Interviewer: The target is an SH3 domain-containing protein from Gammaproteobacteria.

Its sequence is: MRGFFAAALFAAIAGCSTAPGLLEQAPELFNSSKSVQQVTVCLSQTWTQRNKVVRVLPTESGQRIVIDNPVNHGVIAIVELASAPAGTSARYWKGAGLTGWARDDLKACLD

The starting nanobody, numbered sequentially along its chain, is: EVQLVESGGGLVQPGGSLRLSCAASGRIIIILGMAWYRQAPGKGRELVAGISRGRDTNYADSVKGRFTISRDNAKNTLYLQMNSLRPEDTAVYYCAAPVVYTPPDSPAELVFRRYWGQGTLVTVSS

A model of the two together, with the target as the first chain:
Amino acid sequence: MRGFFAAALFAAIAGCSTAPGLLEQAPELFNSSKSVQQVTVCLSQTWTQRNKVVRVLPTESGQRIVIDNPVNHGVIAIVELASAPAGTSARYWKGAGLTGWARDDLKACLD
Amino acid sequence: EVQLVESGGGLVQPGGSLRLSCAASGRIIIILGMAWYRQAPGKGRELVAGISRGRDTNYADSVKGRFTISRDNAKNTLYLQMNSLRPEDTAVYYCAAPVVYTPPDSPAELVFRRYWGQGTLVTVSS
């Protein structure tokens, strides 16, 4: 008799909402005189108003912000914000699809 | 699970008043801005009034001077005082709020998501 259940044959059903491959790509770089907190609040409000799900995770040097599509759970973009002497440095990863609006929103919040 | 529940709608004559409430419940860290929207039959949903967490307000031109938005942050409740009601104010009124919460399976994560209530009907009829 096998002591092995379907759970051992069980592939992970839920996908990761963050795309590890996306983070391995080269990001686009930005800077701002605003604080990490000011930029985080601006982005979170802006993208929530677009009816996107915004996930904010702490990192060693600041925060990672992930924008998800609320329907298909795909990652639209990833932004990492870190404190810098003159304000904030930002790293931006573009997800799949037509996401130029996310890049434009980032630039507006950094301005 | 976060829920927004509206109450206080009803039938009122022109010139009358109503007070709408929207109670937020669930595992909530903070509610940022809150707003009332309305949708009249056959029309799109439109912003009526908004209020920031710091209580800065904004209003649609059609309701300025007649409607007052307010919030009680301790109770996670949004209010809309509607005075001098007109037949054109007839609509289903919805509250909406961006809510910040922590998923049970990812307690270091903050999630920002806009929730909507189910709506409350306001009918202004002569």

Designer: All structures and effects on binding here are computed, and none is measured in an assay.

Interviewer: The first step is E109S. In the binder's CDR3 loop, E109 rests against the target's R55 and L57 and forms a salt bridge with R55. What happens?

Designer: Computed binding goes down, so the starting design remains the template, the best so far on which each step builds. The variant cannot be placed reliably on the target. Serine probably lacks the reach and charge that suit R55.

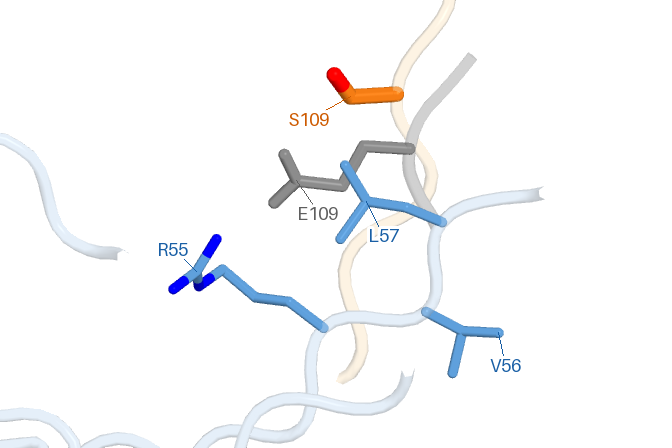
E109S overlaid on the template's pose near target R55, V56 and L57, with the old side chain gray, the new one orange and target residues blue. Only one of the repeated predictions is pictured each time, with dashes for its possible hydrogen bonds; the text follows the consensus of the predictions, so the two can differ.

Interviewer: What about F112R+R113W? Binder F112 lies against target S44 and V56 and makes a backbone hydrogen bond with V54, while binder R113 touches target V53.

Designer: The pair is predicted to diminish binding. No dependable complex emerges. A charge may be unwelcome where the phenyl ring sits, but either change could be responsible.

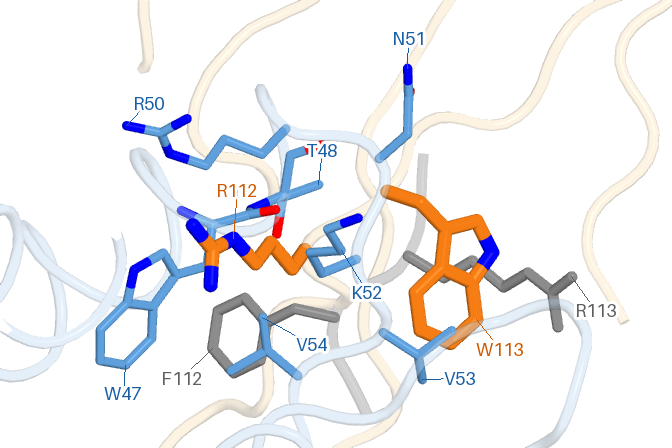
F112R+R113W overlaid on the template's pose, with target residues including T48, V53 and V54.

Interviewer: And F112M alone, replacing the ring against target S44 and V56?

Designer: Down goes computed binding, and the binder's position becomes uncertain. Methionine is hydrophobic too, which suggests that this spot needs the shape or rigidity of the ring as well.

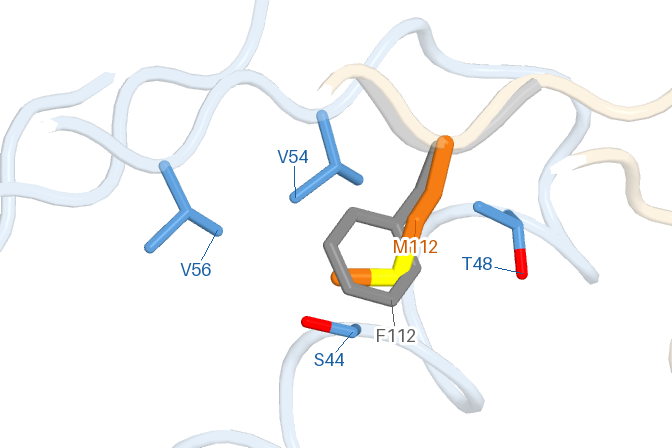
F112M with target S44, T48, V54 and V56.

Interviewer: Next is V111D+F112V. Binder V111 only grazes the target strand at V53, V54 and R55, and F112 has the same contacts as before.

Designer: This is predicted to diminish binding, and it leaves no trustworthy contacts to inspect. Valine may be too small to replace the ring, and aspartate is poorly suited to strand pairing, but their effects cannot be separated.

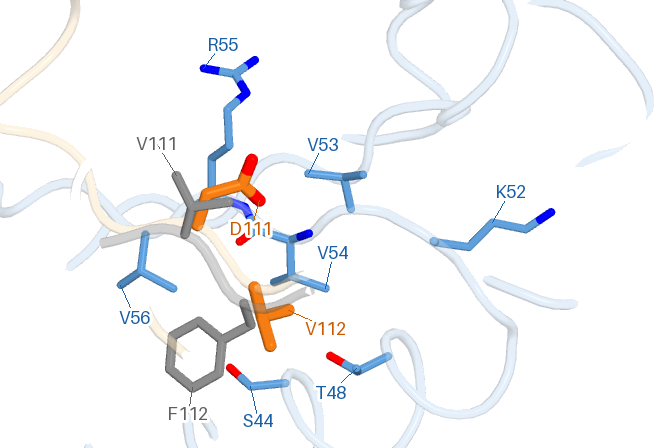
V111D+F112V overlaid on the template's pose, with target S44, T48 and K52 through V56.

Interviewer: D56S is in the binder's CDR2, where the aspartate has no lasting contact with the target. How does it fare?

Designer: Computed binding goes up, and D56S joins the template. The serine makes no consistent contact either, so the interface does not explain the gain.

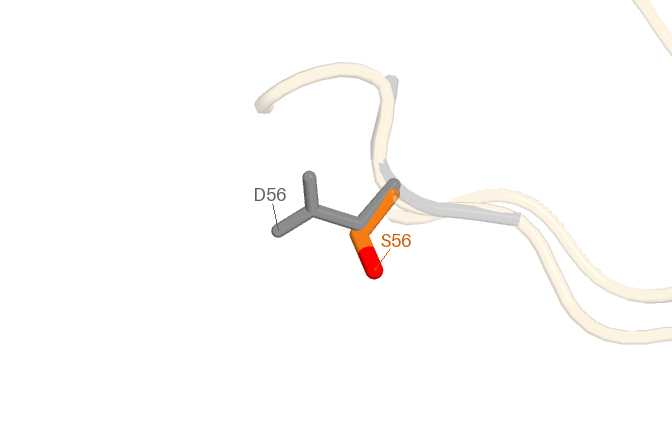
D56S with the old binder overlaid on the new pose and no target residue near enough to draw.

Interviewer: I31P changes a CDR1 residue that also has no regular partner on the target. What follows?

Designer: It is predicted to diminish binding, so I31 stays. Proline finds no stable contact, although binder V111 now leans on target R55. Proline may restrict CDR1 unfavorably, but the contacts give no clear reason.

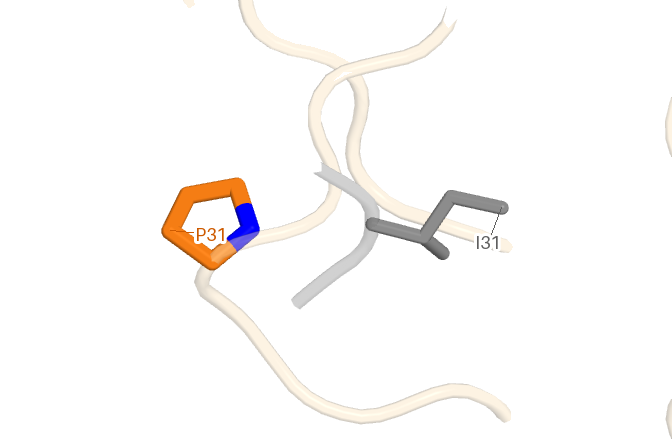
I31P with the old binder overlaid on the new pose and no target residue within drawing range.

Interviewer: Then comes I29L+P98M. In the binder, I29 of CDR1 has no persistent target contact, and P98 of CDR3 just brushes target T48.

Designer: Together they are predicted to boost binding, and both enter the template. L29 still has no steady partner, but M98 lies along the target helix against Q45, T48 and Q49. Binder V111 also gains contact with target R55, and binder R114 with target Q49. The longer methionine plausibly covers more of the helix, though neither change is assessed alone.

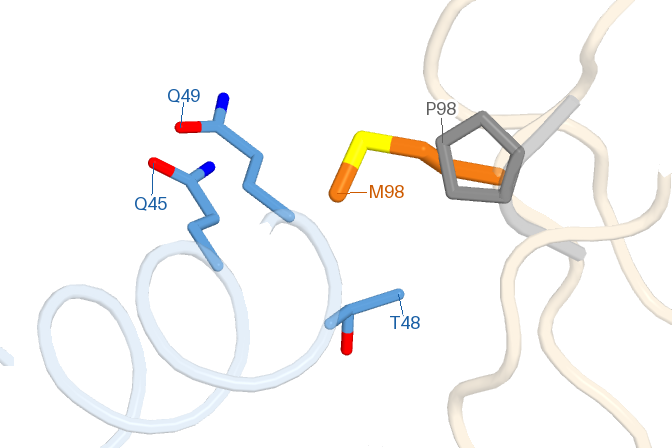
P98M with target Q45, T48 and Q49.

Interviewer: What of F112R+R114Q? F112 still meets target S44, V54 and V56. Binder R114 touches target Q49 and hydrogen bonds to its backbone and to N51.

Designer: Computed binding goes down sharply, with no credible arrangement of the complex. Both variants containing F112R fare badly, which casts suspicion on losing the ring, but each carries a second change.

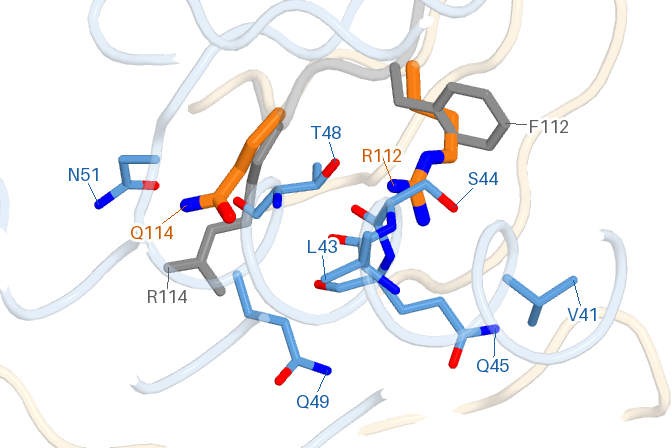
F112R+R114Q overlaid on the template's pose, with target residues including S44, T48, Q49 and N51.

Interviewer: R55G+M98G changes the binder's own R55, a CDR2 residue without steady target contact, and the methionine against target Q45, T48 and Q49. What is the result?

Designer: It is predicted to diminish binding greatly. Where the binder sits becomes unclear. Glycine at 98 leaves no side chain to cover the helix, and either glycine could make its loop too flexible.

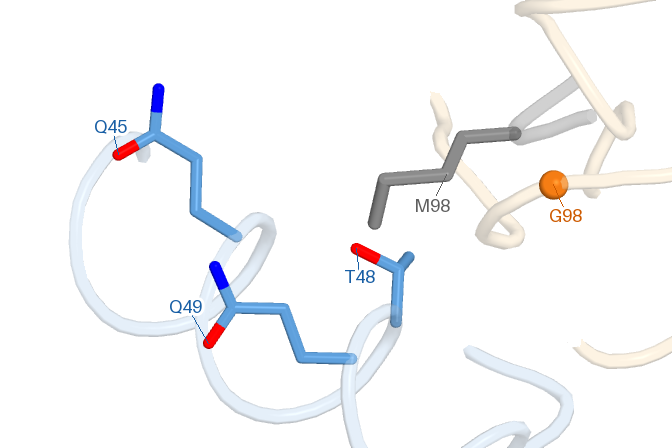
M98G with target Q45, T48 and Q49.

Interviewer: How about R114L alone, replacing the arginine that hydrogen bonds to target Q49 and N51?

Designer: Computed binding is about level, and the template keeps R114. Leucine only skims target T48 and N51, and binder W116 loses a hydrogen bond to N51 as well. These polar contacts apparently add little overall, perhaps because water competes for them.

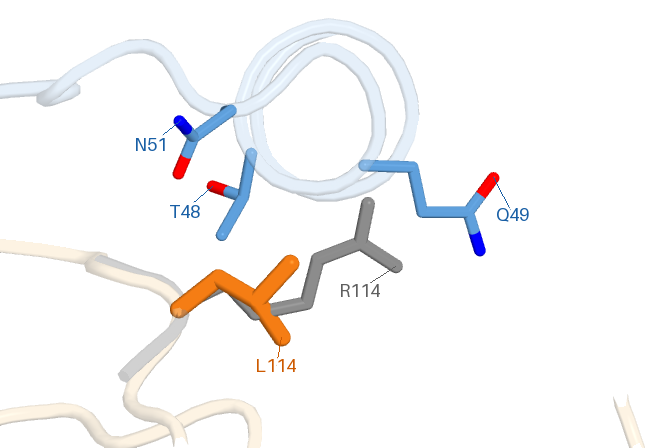
R114L with target T48, Q49 and N51.

Interviewer: In the current template, V111 rests on target R55. What does V111T do?

Designer: It sends computed binding down steeply, and no reliable placement is found. Threonine has nearly the shape of valine, with a hydroxyl replacing a methyl, so nonpolar character may matter here. That one contact hardly explains so large a loss.

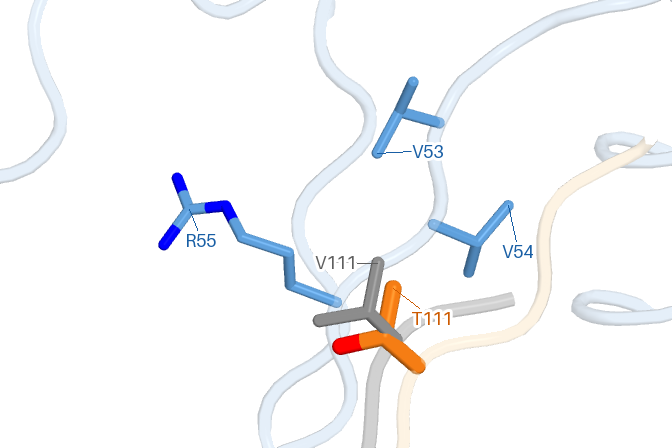
V111T overlaid on the template's pose, with target V53, V54 and R55.

Interviewer: Next is M98L+R114P. M98 spans target Q45, T48 and Q49, while R114 engages target Q49 and N51.

Designer: This combination is predicted to diminish binding severely. L98 reaches only T48, and P114 sits against N51 without the arginine's hydrogen bonds. Since leucine is tolerated at 114, reduced helix coverage or proline's constraint on the backbone seems a likelier cause than those missing bonds.

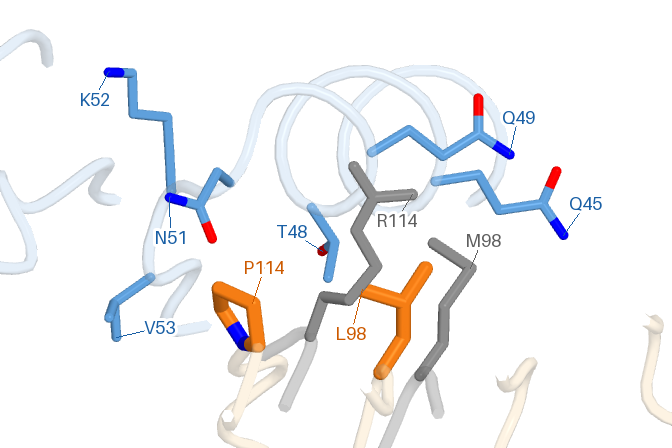
M98L+R114P with target residues including Q45, T48, Q49 and N51.

Interviewer: And L110D? Binder L110 makes a backbone-to-backbone hydrogen bond with target V56.

Designer: Computed binding goes a long way down, and the complex has no well-defined geometry. Even a backbone contact can depend on the side chain. Aspartate may disfavor the extended conformation, or be costly to pull away from water.

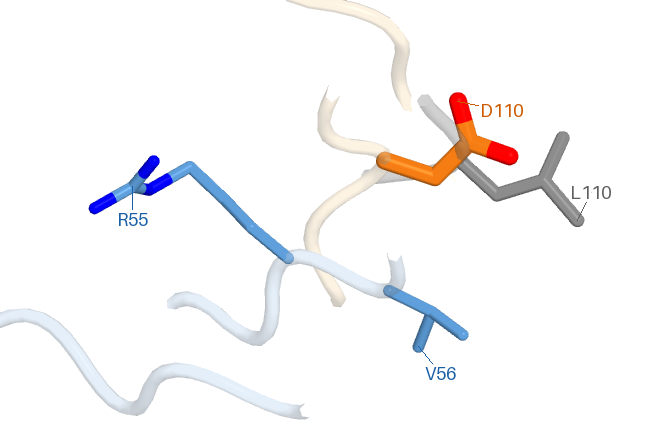
L110D overlaid on the template's pose, with target R55 and V56.

Interviewer: G33N adds a side chain in the binder's CDR1, where glycine has no sustained contact with the target. What happens?

Designer: The change is predicted to boost binding and is carried into the template. N33 has no regular target partner either, and binder V111 eases away from target R55. An effect on loop shape is possible, but the contacts do not account for the improvement.

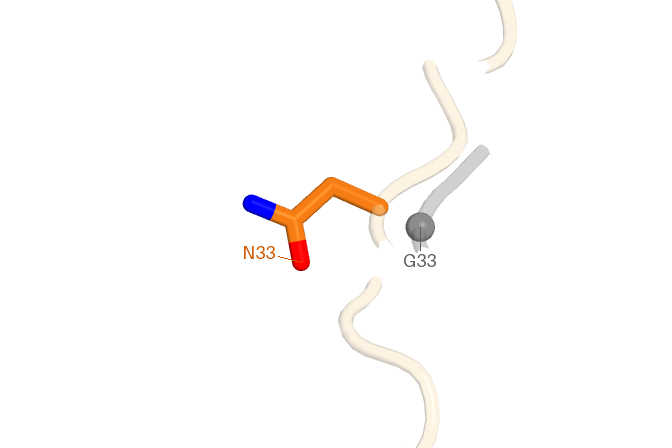
G33N, with no target residue close enough to show.

Interviewer: What about L110W+R114T? L110 pairs with the backbone of target V56, and R114 bonds to target Q49 and N51.

Designer: With these two, computed binding goes down. W110 keeps the backbone bond, while T114 hydrogen bonds to the backbone of target T48 instead. Tryptophan may be too bulky, though the threonine could also contribute.

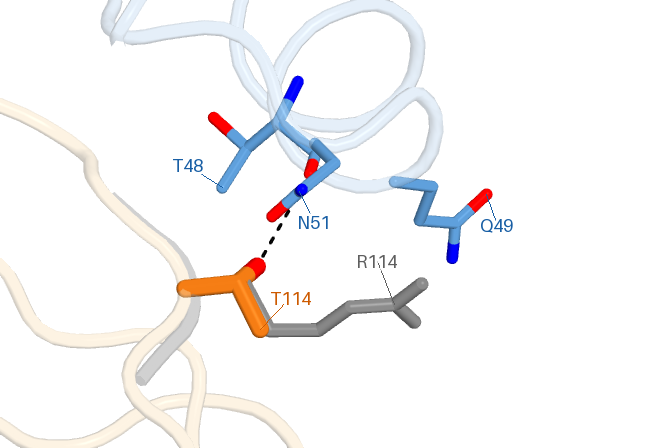
R114T with target T48, Q49 and N51.

Interviewer: Now R113W on its own, where the binder's arginine lies against target V53?

Designer: It is predicted to diminish binding. Yet tryptophan touches more of the target, reaching N51, K52 and P70 as well as V53. The contacts leave the loss unexplained, and they show that a wider footprint need not be a better fit.

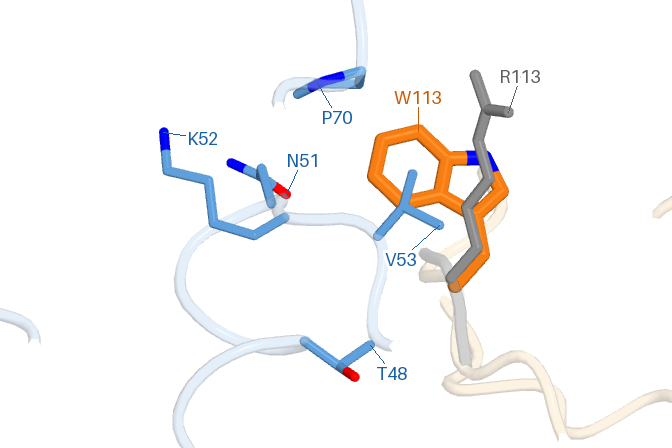
R113W with target T48, N51, K52, V53 and P70.

Interviewer: L110I swaps leucine for its isomer at the backbone bond to target V56. How does that come out?

Designer: Computed binding goes down, so leucine stays. The hydrogen bond survives, which points to side-chain shape. Isoleucine branches closer to the backbone and may fit this part of the loop less comfortably.

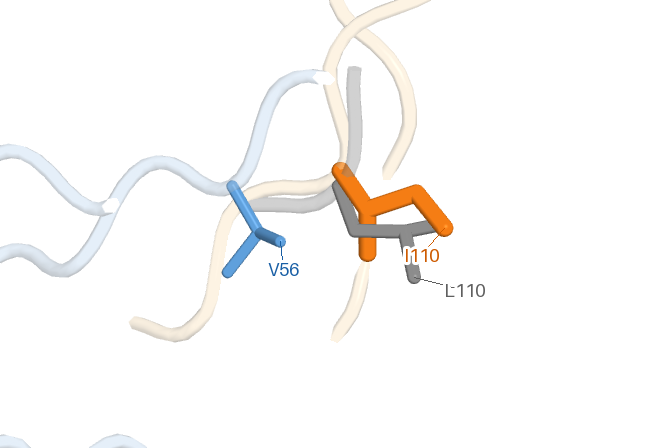
L110I with target V56.

Interviewer: And V111Y+F112M? V111 now lightly brushes target V53, V54 and R55. F112 nestles against target S44, T48 and V56, with its backbone bonded to V54.

Designer: The pair is predicted to diminish binding heavily, and no convincing bound structure remains. F112M is already unfavorable alone in the starting design, and tyrosine may add crowding beside the strand.

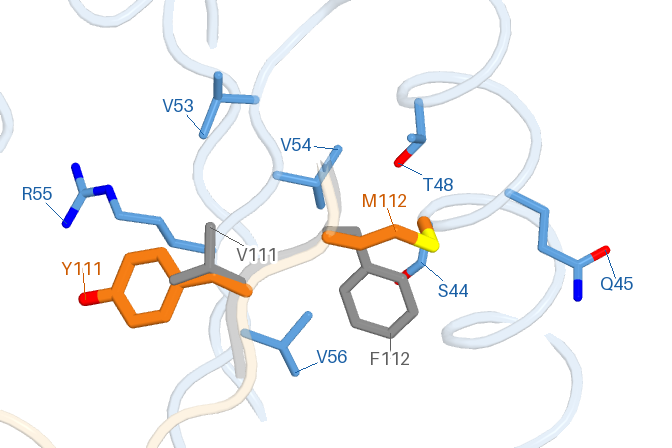
V111Y+F112M overlaid on the template's pose, with target S44, Q45, T48 and V53 through V56.

Interviewer: Which design is best overall?

Designer: The one carrying I29L+G33N+D56S+P98M. Its computed binding is far above that of the start, and its predicted interface is moderately confident.

Its sequence is: EVQLVESGGGLVQPGGSLRLSCAASGRILIILNMAWYRQAPGKGRELVAGISRGRSTNYADSVKGRFTISRDNAKNTLYLQMNSLRPEDTAVYYCAAMVVYTPPDSPAELVFRRYWGQGTLVTVSS

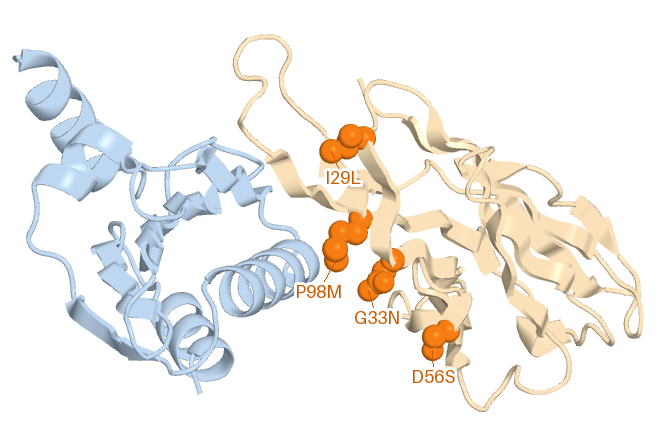
The whole final complex, with the target pale blue, the binder pale orange and the side chains of I29L+G33N+D56S+P98M as orange spheres.

Interviewer: So what does this target want from a binder?

Designer: The predictions favor a CDR3 that pairs with the target strand and covers the neighboring helix. Binder L110 and F112 supply the backbone bonds to target V56 and V54, and the F112 ring reaches across to helix residues S44 and T48. Among the residues tried, leucine at 110, valine at 111 and phenylalanine at 112 are preferred, even over similar side chains.

Around that core, they favor glutamate at 109 beside target R55 and L57, although its salt bridge is not evident in the final design, and arginine at 113 against target V53. A long, flexible methionine at 98 appears to suit the helix, with the caveat that it arrives together with I29L. Position 114 accepts leucine about as well as arginine. Binder S56 and N33 are predicted to help without steady target contact.

The predictions argue against charged or polar replacements within binder 110 to 112, tryptophan at 113 and proline at 31. On the weaker evidence of paired changes, they also discourage shortening M98 or putting proline at 114.